Side-chain replacements in a minibinder against a bacterial LACTB2 winged helix domain-containing protein

Target sequence: MVPSGHGEPIVDHVALIDDRIAKHERRKEKIYKLIAEQPRSGFELAQAIWGNVAVTQAFLTLSEVIGHADLLVNEGRVREAKDGEVVRYEATA

Starting binder, 67 residues: NKIEKLIKLIEKIEKLRKKASKKIKSILKKAGGSNEEAVMIAAEKVTRRFFREVRRELKEFLKELEQ

Computed backbone of the complex, before any changes:
Amino acid sequence: MVPSGHGEPIVDHVALIDDRIAKHERRKEKIYKLIAEQPRSGFELAQAIWGNVAVTQAFLTLSEVIGHADLLVNEGRVREAKDGEVVRYEATA
Amino acid sequence: NKIEKLIKLIEKIEKLRKKASKKIKSILKKAGGSNEEAVMIAAEKVTRRFFREVRRELKEFLKELEQ
Repeated sequence: MVPSGHGEPIVDHVALIDDRIAKHERRKEKIYKLIAEQPRSGFELAQAIWGNVAVTQAFLTLSEVIGHADLLVNEGRVREAKDGEVVRYEATA
Repeated sequence: NKIEKLIKLIEKIEKLRKKASKKIKSILKKAGGSNEEAVMIAAEKVTRRFFREVRRELKEFLKELEQ
């Protein structure tokens, strides 16, 4: 059996999509781990991951963490807990 | 026709993204160093609304594909 490549990887649309999905999954799991450590709001998640950038790029960083956290809620791994005006995500188990 | 529907969906989502981004920029500008917790709560509410609106558009898109 002989590899088809000659030092240059074959890049196609399927491989690029698979790579992006894998990065999405890794980020989702990182966010889950932060939630499992303690209940966290979207802002607290963004700040834990990006520090000062969470403030200067608020919509971008909030979108990233809330998008993944909502997937975790849909999967039953996380739930929303409201404390006054603050919504925090917490692990279900 | 499915491609046309997908392009329209992408355009709608981009409009929602721009709307949310603009609101968050306004919130941060208005807050000029006053109450950071309340500012970030407001920004998070806008972001959460953005995702609710996107989910609604996705549901409508999927329904149209089933026709």

The site on this winged helix protein has a helical part, including target F43, V55, A58, F59, L62, S63, I66 and D70, and a strand-and-loop part, including target E80, E85, V86, V87 and Y89. Helix 1 of the binder gathers around target F59, while helix 2 spans both parts. Nothing here is measured: the structures and the effect of each replacement are computed predictions. Each candidate is made from the working design, the best so far, and compared with it.

1. S21N leaves predicted binding about the same and is not kept. Serine and asparagine at this helix 1 position both rest against target F59. Binder M40 picks up a contact with target V55, but neither that nor the larger polar side chain brings a clear benefit.

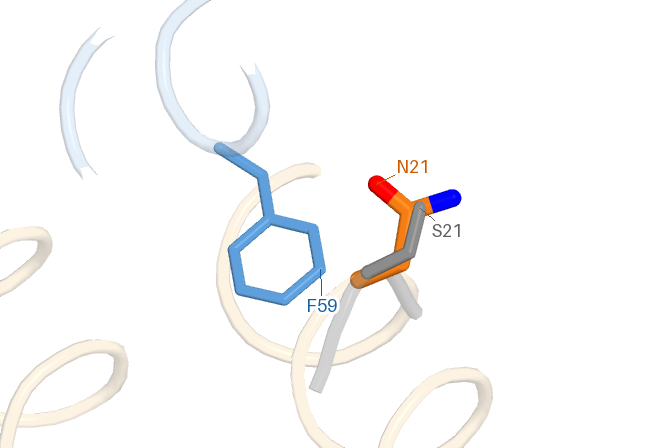
Binder S21N beside target F59, with the old side chain in gray, the new one in orange and the target in blue. Each close-up shows one of several predicted models, with close polar atoms joined by dashes; the text goes by what most predictions agree on, which may be fewer bonds.

2. E36V is predicted to bind more tightly and enters the working design. The glutamate, in helix 2, has no consistent partner on the target, whereas valine grazes target F43 and V55. Nearby, binder M40 gains contacts with target V55, A58 and L62. Removing a charge beside this nonpolar patch may let the methionine settle into it.

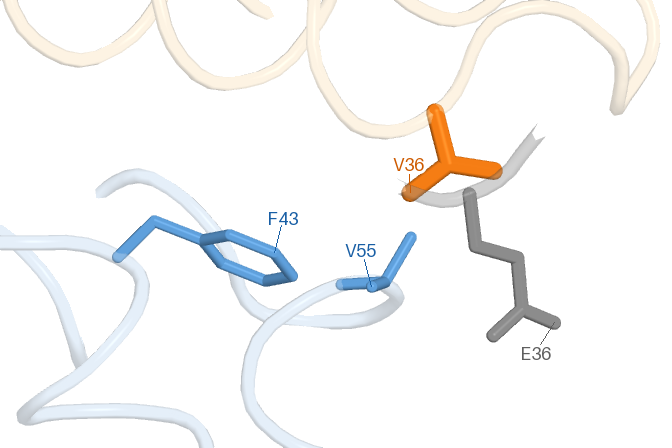
Binder E36V with target F43 and V55.

3. M40I brings a large predicted loss, so methionine stays. It lies across target F43, V55, A58 and L62, and with isoleucine the binder cannot be placed reliably. There are thus no new contacts to interpret, but a shorter chain that branches near the backbone plausibly cannot follow the patch as flexible methionine does.

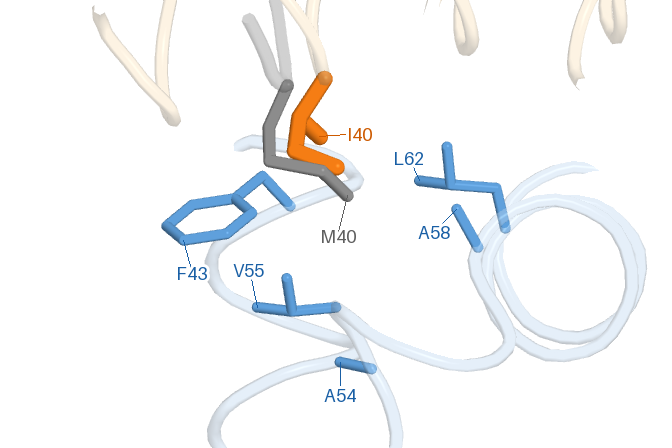
Binder M40I with target F43, A54, V55, A58 and L62.

4. With I24V the modelled interface improves, and valine is carried forward alongside V36. This helix 1 residue leans on target F59 before and after, so the contacts do not explain the gain. A nonpolar side chain smaller by one carbon may simply fit more comfortably against the ring.

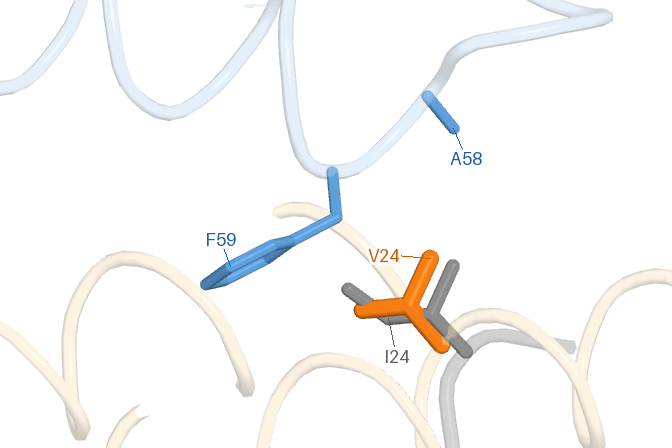
Binder I24V with target A58 and F59.

5. A20S is predicted to be harmless but no help, and alanine remains. Both residues touch target F59 from helix 1. The added hydroxyl seems to be accommodated without finding a hydrogen-bond partner on the target.

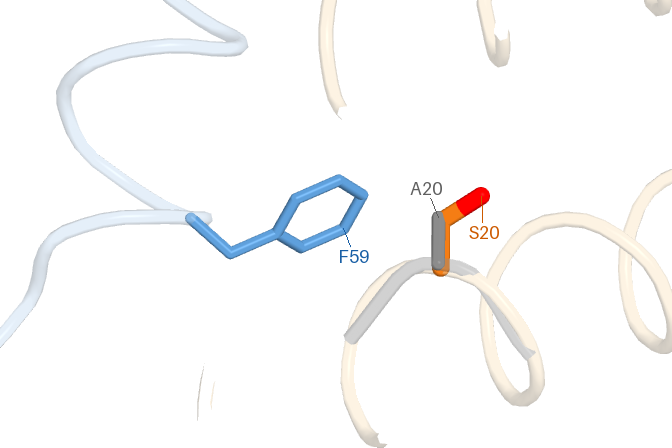
Binder A20S with target F59.

6. T47M is predicted to bind far more weakly and is discarded. From the middle of helix 2, threonine meets target F59, L62, S63 and I66. Methionine loses I66, and binder A20 and F50 both come away from target F59. The longer side chain probably crowds a closely fitting spot and holds its neighbours off the surface.

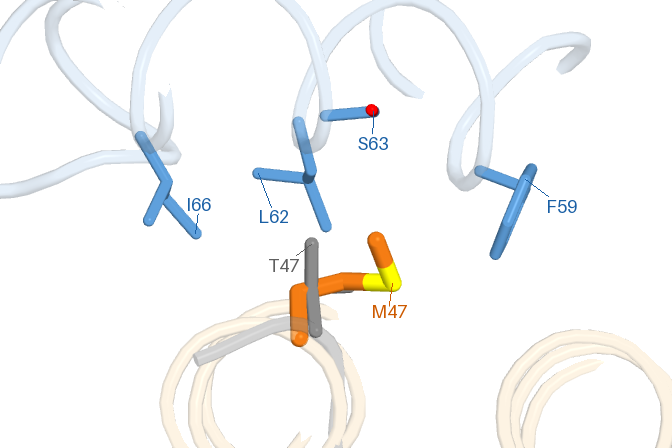
Binder T47M with target F59, L62, S63 and I66.

7. F50L makes little difference to the modelled interface and is not adopted. Leucine preserves this helix 2 position's contact with target F59, which suggests that an aromatic ring is unnecessary here. Elsewhere, binder E44 gains a contact with target L62, while binder T47 parts from target F59.

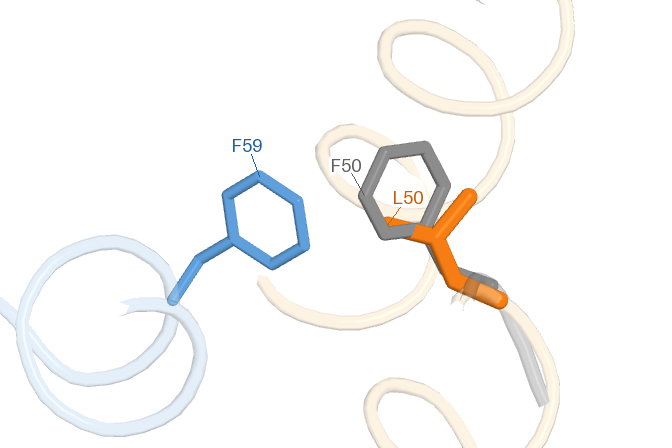
Binder F50L with target F59.

8. R55Y gives a predicted gain and joins the working design. Arginine, further along helix 2, forms a salt bridge with target D70. Tyrosine instead hydrogen-bonds to that aspartate and also lies against it, so a fairly rigid ring with a polar tip may suit the spot better than a flexible charged chain. Binder E44 also reaches target L62, although that contact came without benefit in candidate 7.

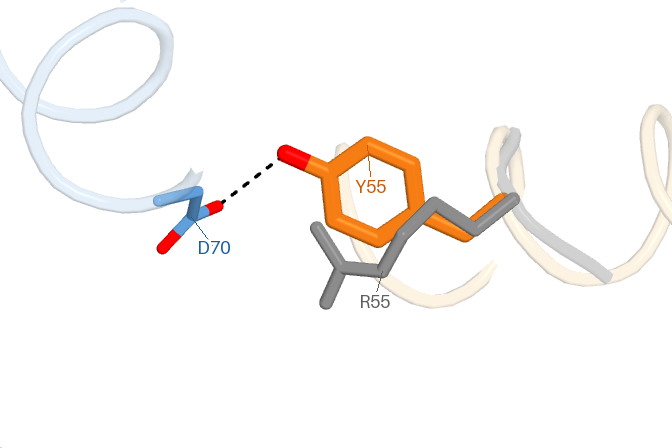
Binder R55Y with target D70.

9. F51L is predicted to bind worse, and phenylalanine is retained. Its ring extends from helix 2 over target S63, I66 and G67, whereas leucine reaches only I66. Glycine has no side chain, so it likely leaves a shallow surface that a broad ring covers well. Binder M40 also loses target V55, binder E44 loses target S41, and binder R48 loses its salt bridge with target E80.

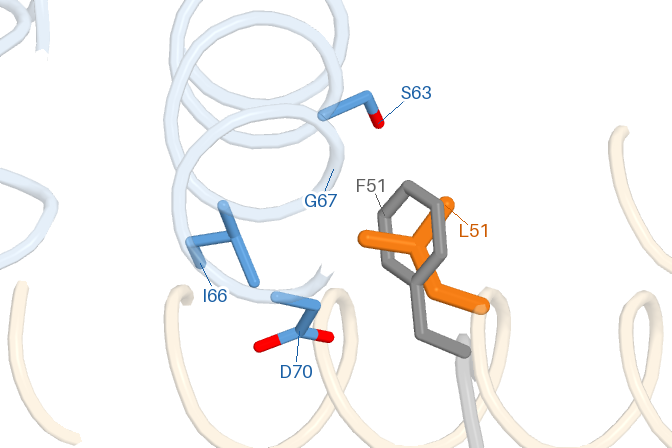
Binder F51L with target S63, I66, G67 and D70.

10. I41T has no clear effect on predicted binding, so the working design stands. Threonine is branched like isoleucine and maintains the contacts from helix 2 to target E85 and V86. Binder R48 gives up both its salt bridge to target E80 and its hydrogen bond to target Y89, which suggests that these polar links are not decisive.

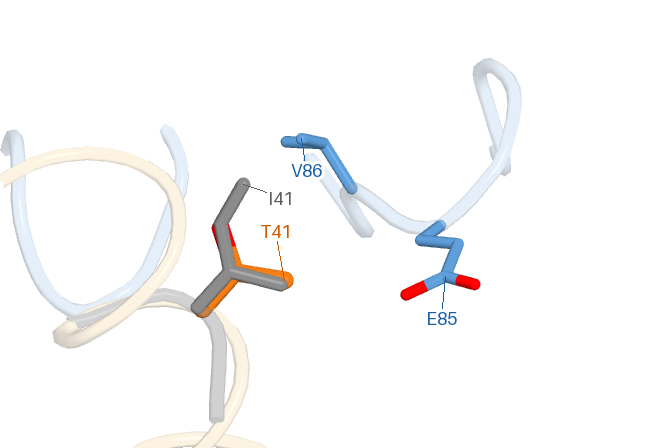
Binder I41T with target E85 and V86.

11. With A43E the modelled interface deteriorates sharply, and the replacement is dropped. The helix 2 alanine only brushes target L62, and glutamate lightly meets both A58 and L62. Binder M40, however, loses target V55, A58 and L62, and new contacts from binder V24 to target A58 and binder N35 to target V55 do not compensate. A larger, charged group seems to displace methionine from its nonpolar patch, though size and charge cannot be separated here.

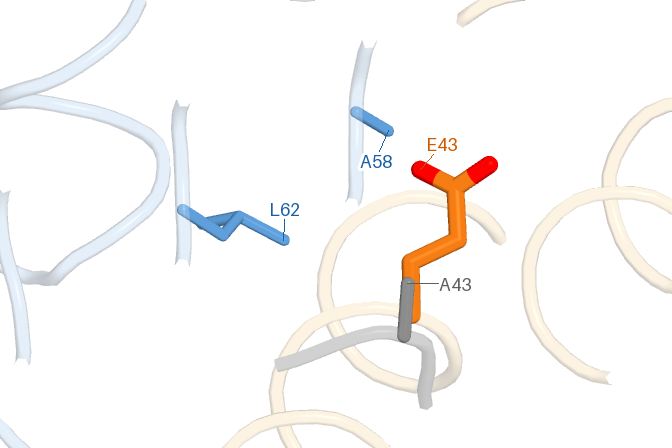
Binder A43E with target A58 and L62.

12. L28M is predicted to be neutral and is not taken up. Leucine in helix 1 just skims target V55 and A58. Methionine makes fuller contact with A58, but binder M40 loses target V55, so the changes may offset each other.

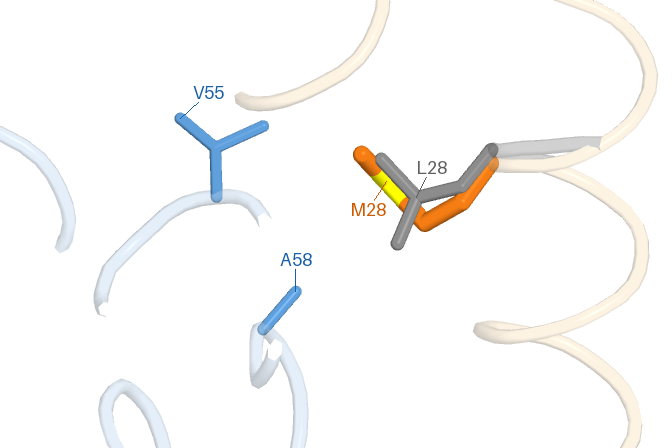
Binder L28M with target V55 and A58.

13. L28Q yields neither a predicted gain nor a loss, and leucine stays. Glutamine trades the light contacts with target V55 and A58 for a hydrogen bond to the V55 backbone, while binder M40 loses target L62. An amide must shed water to make such a bond, which may leave little net benefit.

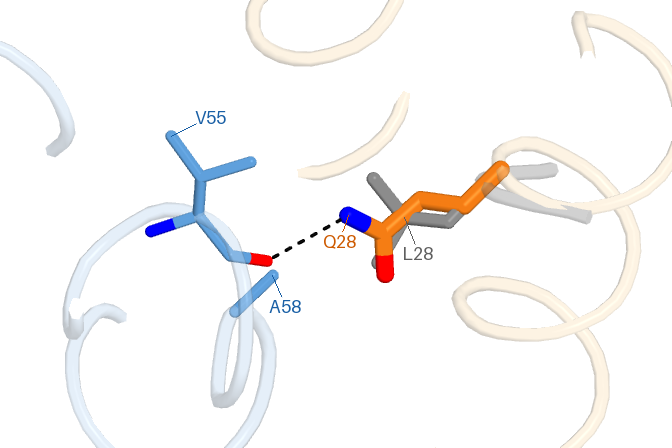
Binder L28Q with target V55 and A58.

14. A20Y is predicted to bind about as well as the working design, which keeps alanine. Despite its size, tyrosine has the same partner, target F59. Since serine is also tolerated, this position probably has open space beside it.

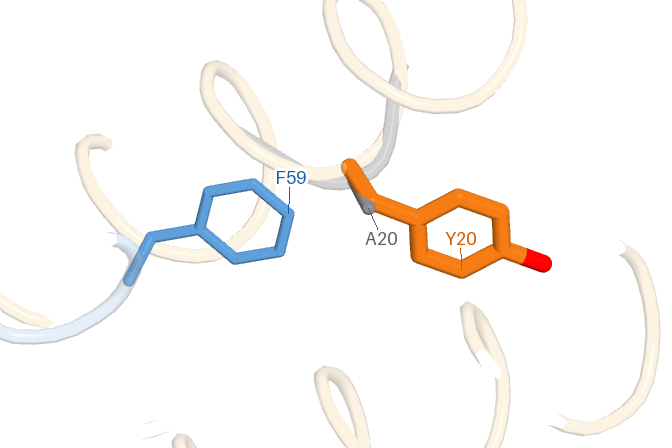
Binder A20Y with target F59.

15. S21Q leaves the modelled interface no better or worse, and serine remains. Glutamine sits against target F59, as serine and asparagine do. The length of a neutral polar side chain appears to matter little here.

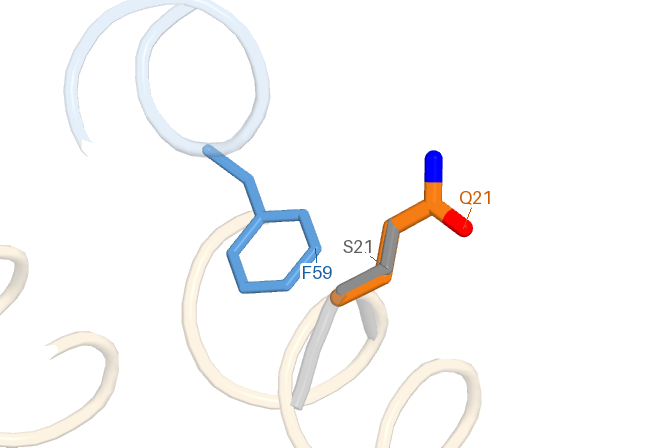
Binder S21Q with target F59.

16. T47W is predicted to be very harmful and is rejected. Threonine nestles among target F59, L62, S63 and I66, but with tryptophan no dependable bound arrangement emerges. Together with the methionine result, this points to a space too small for a large side chain, whether flexible or aromatic.

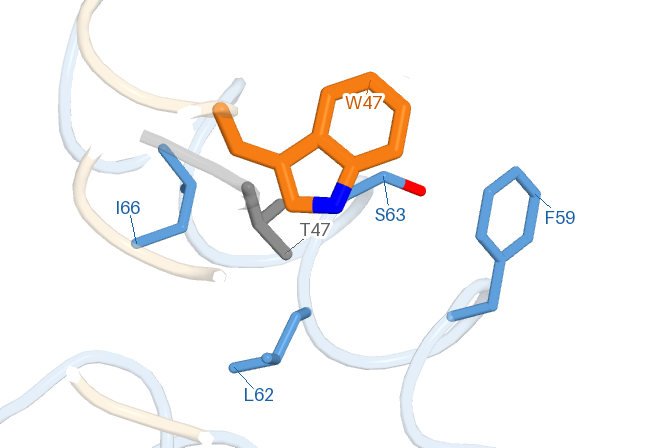
Binder T47W with target F59, L62, S63 and I66.

17. E44L causes a large predicted loss, so glutamate is kept. From helix 2 it contacts target S41, G42 and L62 and hydrogen-bonds to the backbone of target G42 and F43. With leucine, the binder's placement becomes uncertain. Backbone NH groups at the start of a helix are good partners for a carboxylate, and leucine's inability to accept their hydrogen bonds is a likely cause.

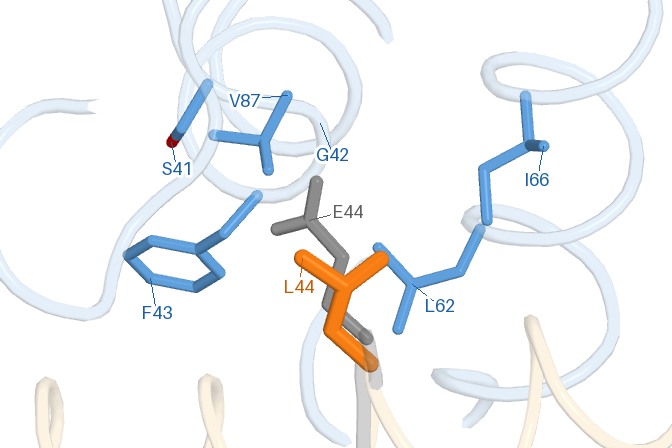
Binder E44L with target S41, G42, F43, L62, I66 and V87.

18. Y55G is predicted to bind far worse, and tyrosine stays. Both the hydrogen bond and the close fit with target D70 disappear, and glycine finds no lasting contact in their place. This position seems to need a side chain that reaches the aspartate, as arginine and tyrosine do. Glycine's flexibility may also destabilize binder helix 2.

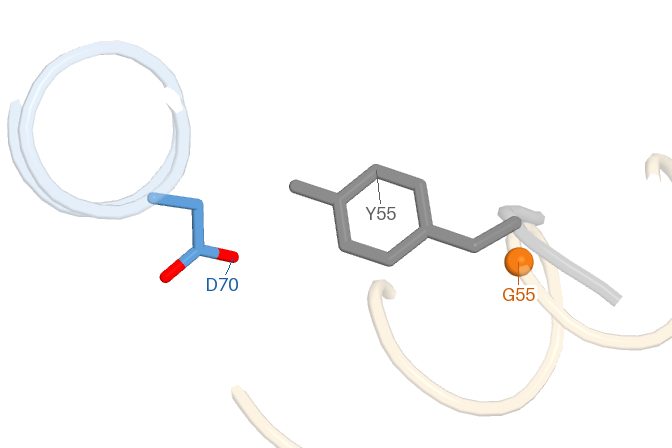
Binder Y55G with target D70.

The best design overall is I24V/E36V/R55Y, which has a confidently modelled interface and is predicted to bind far better than the starting binder.

Final sequence: NKIEKLIKLIEKIEKLRKKASKKVKSILKKAGGSNVEAVMIAAEKVTRRFFREVYRELKEFLKELEQ

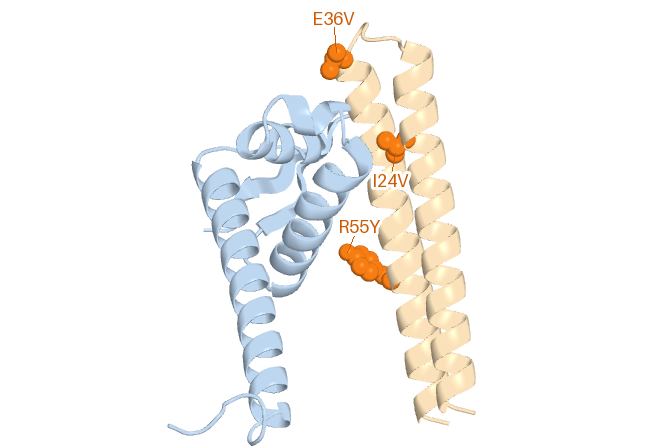
The whole final complex, with the target in pale blue, the binder in pale orange and the I24V/E36V/R55Y side chains as orange spheres.

The predictions favor a binder whose helix 2 carries most of the interface. They favor flexible, nonpolar methionine at binder position 40 for the patch of target F43, V55, A58 and L62, with valine rather than glutamate nearby at binder position 36. They also favor a carboxylate at binder position 44 for the backbone of target G42 and F43, a compact threonine at 47, a broad ring at 51 over target S63, I66 and G67, and tyrosine at 55 against target D70.

Around target F59, the predictions prefer valine to isoleucine at binder position 24, while binder positions 20, 21 and 50 tolerate the alternatives tried, as do 28 and 41 elsewhere. The binder changes they argue against are bulk at 47, glutamate in place of the small alanine at 43, isoleucine at 40, leucine at 44 or 51, and glycine at 55.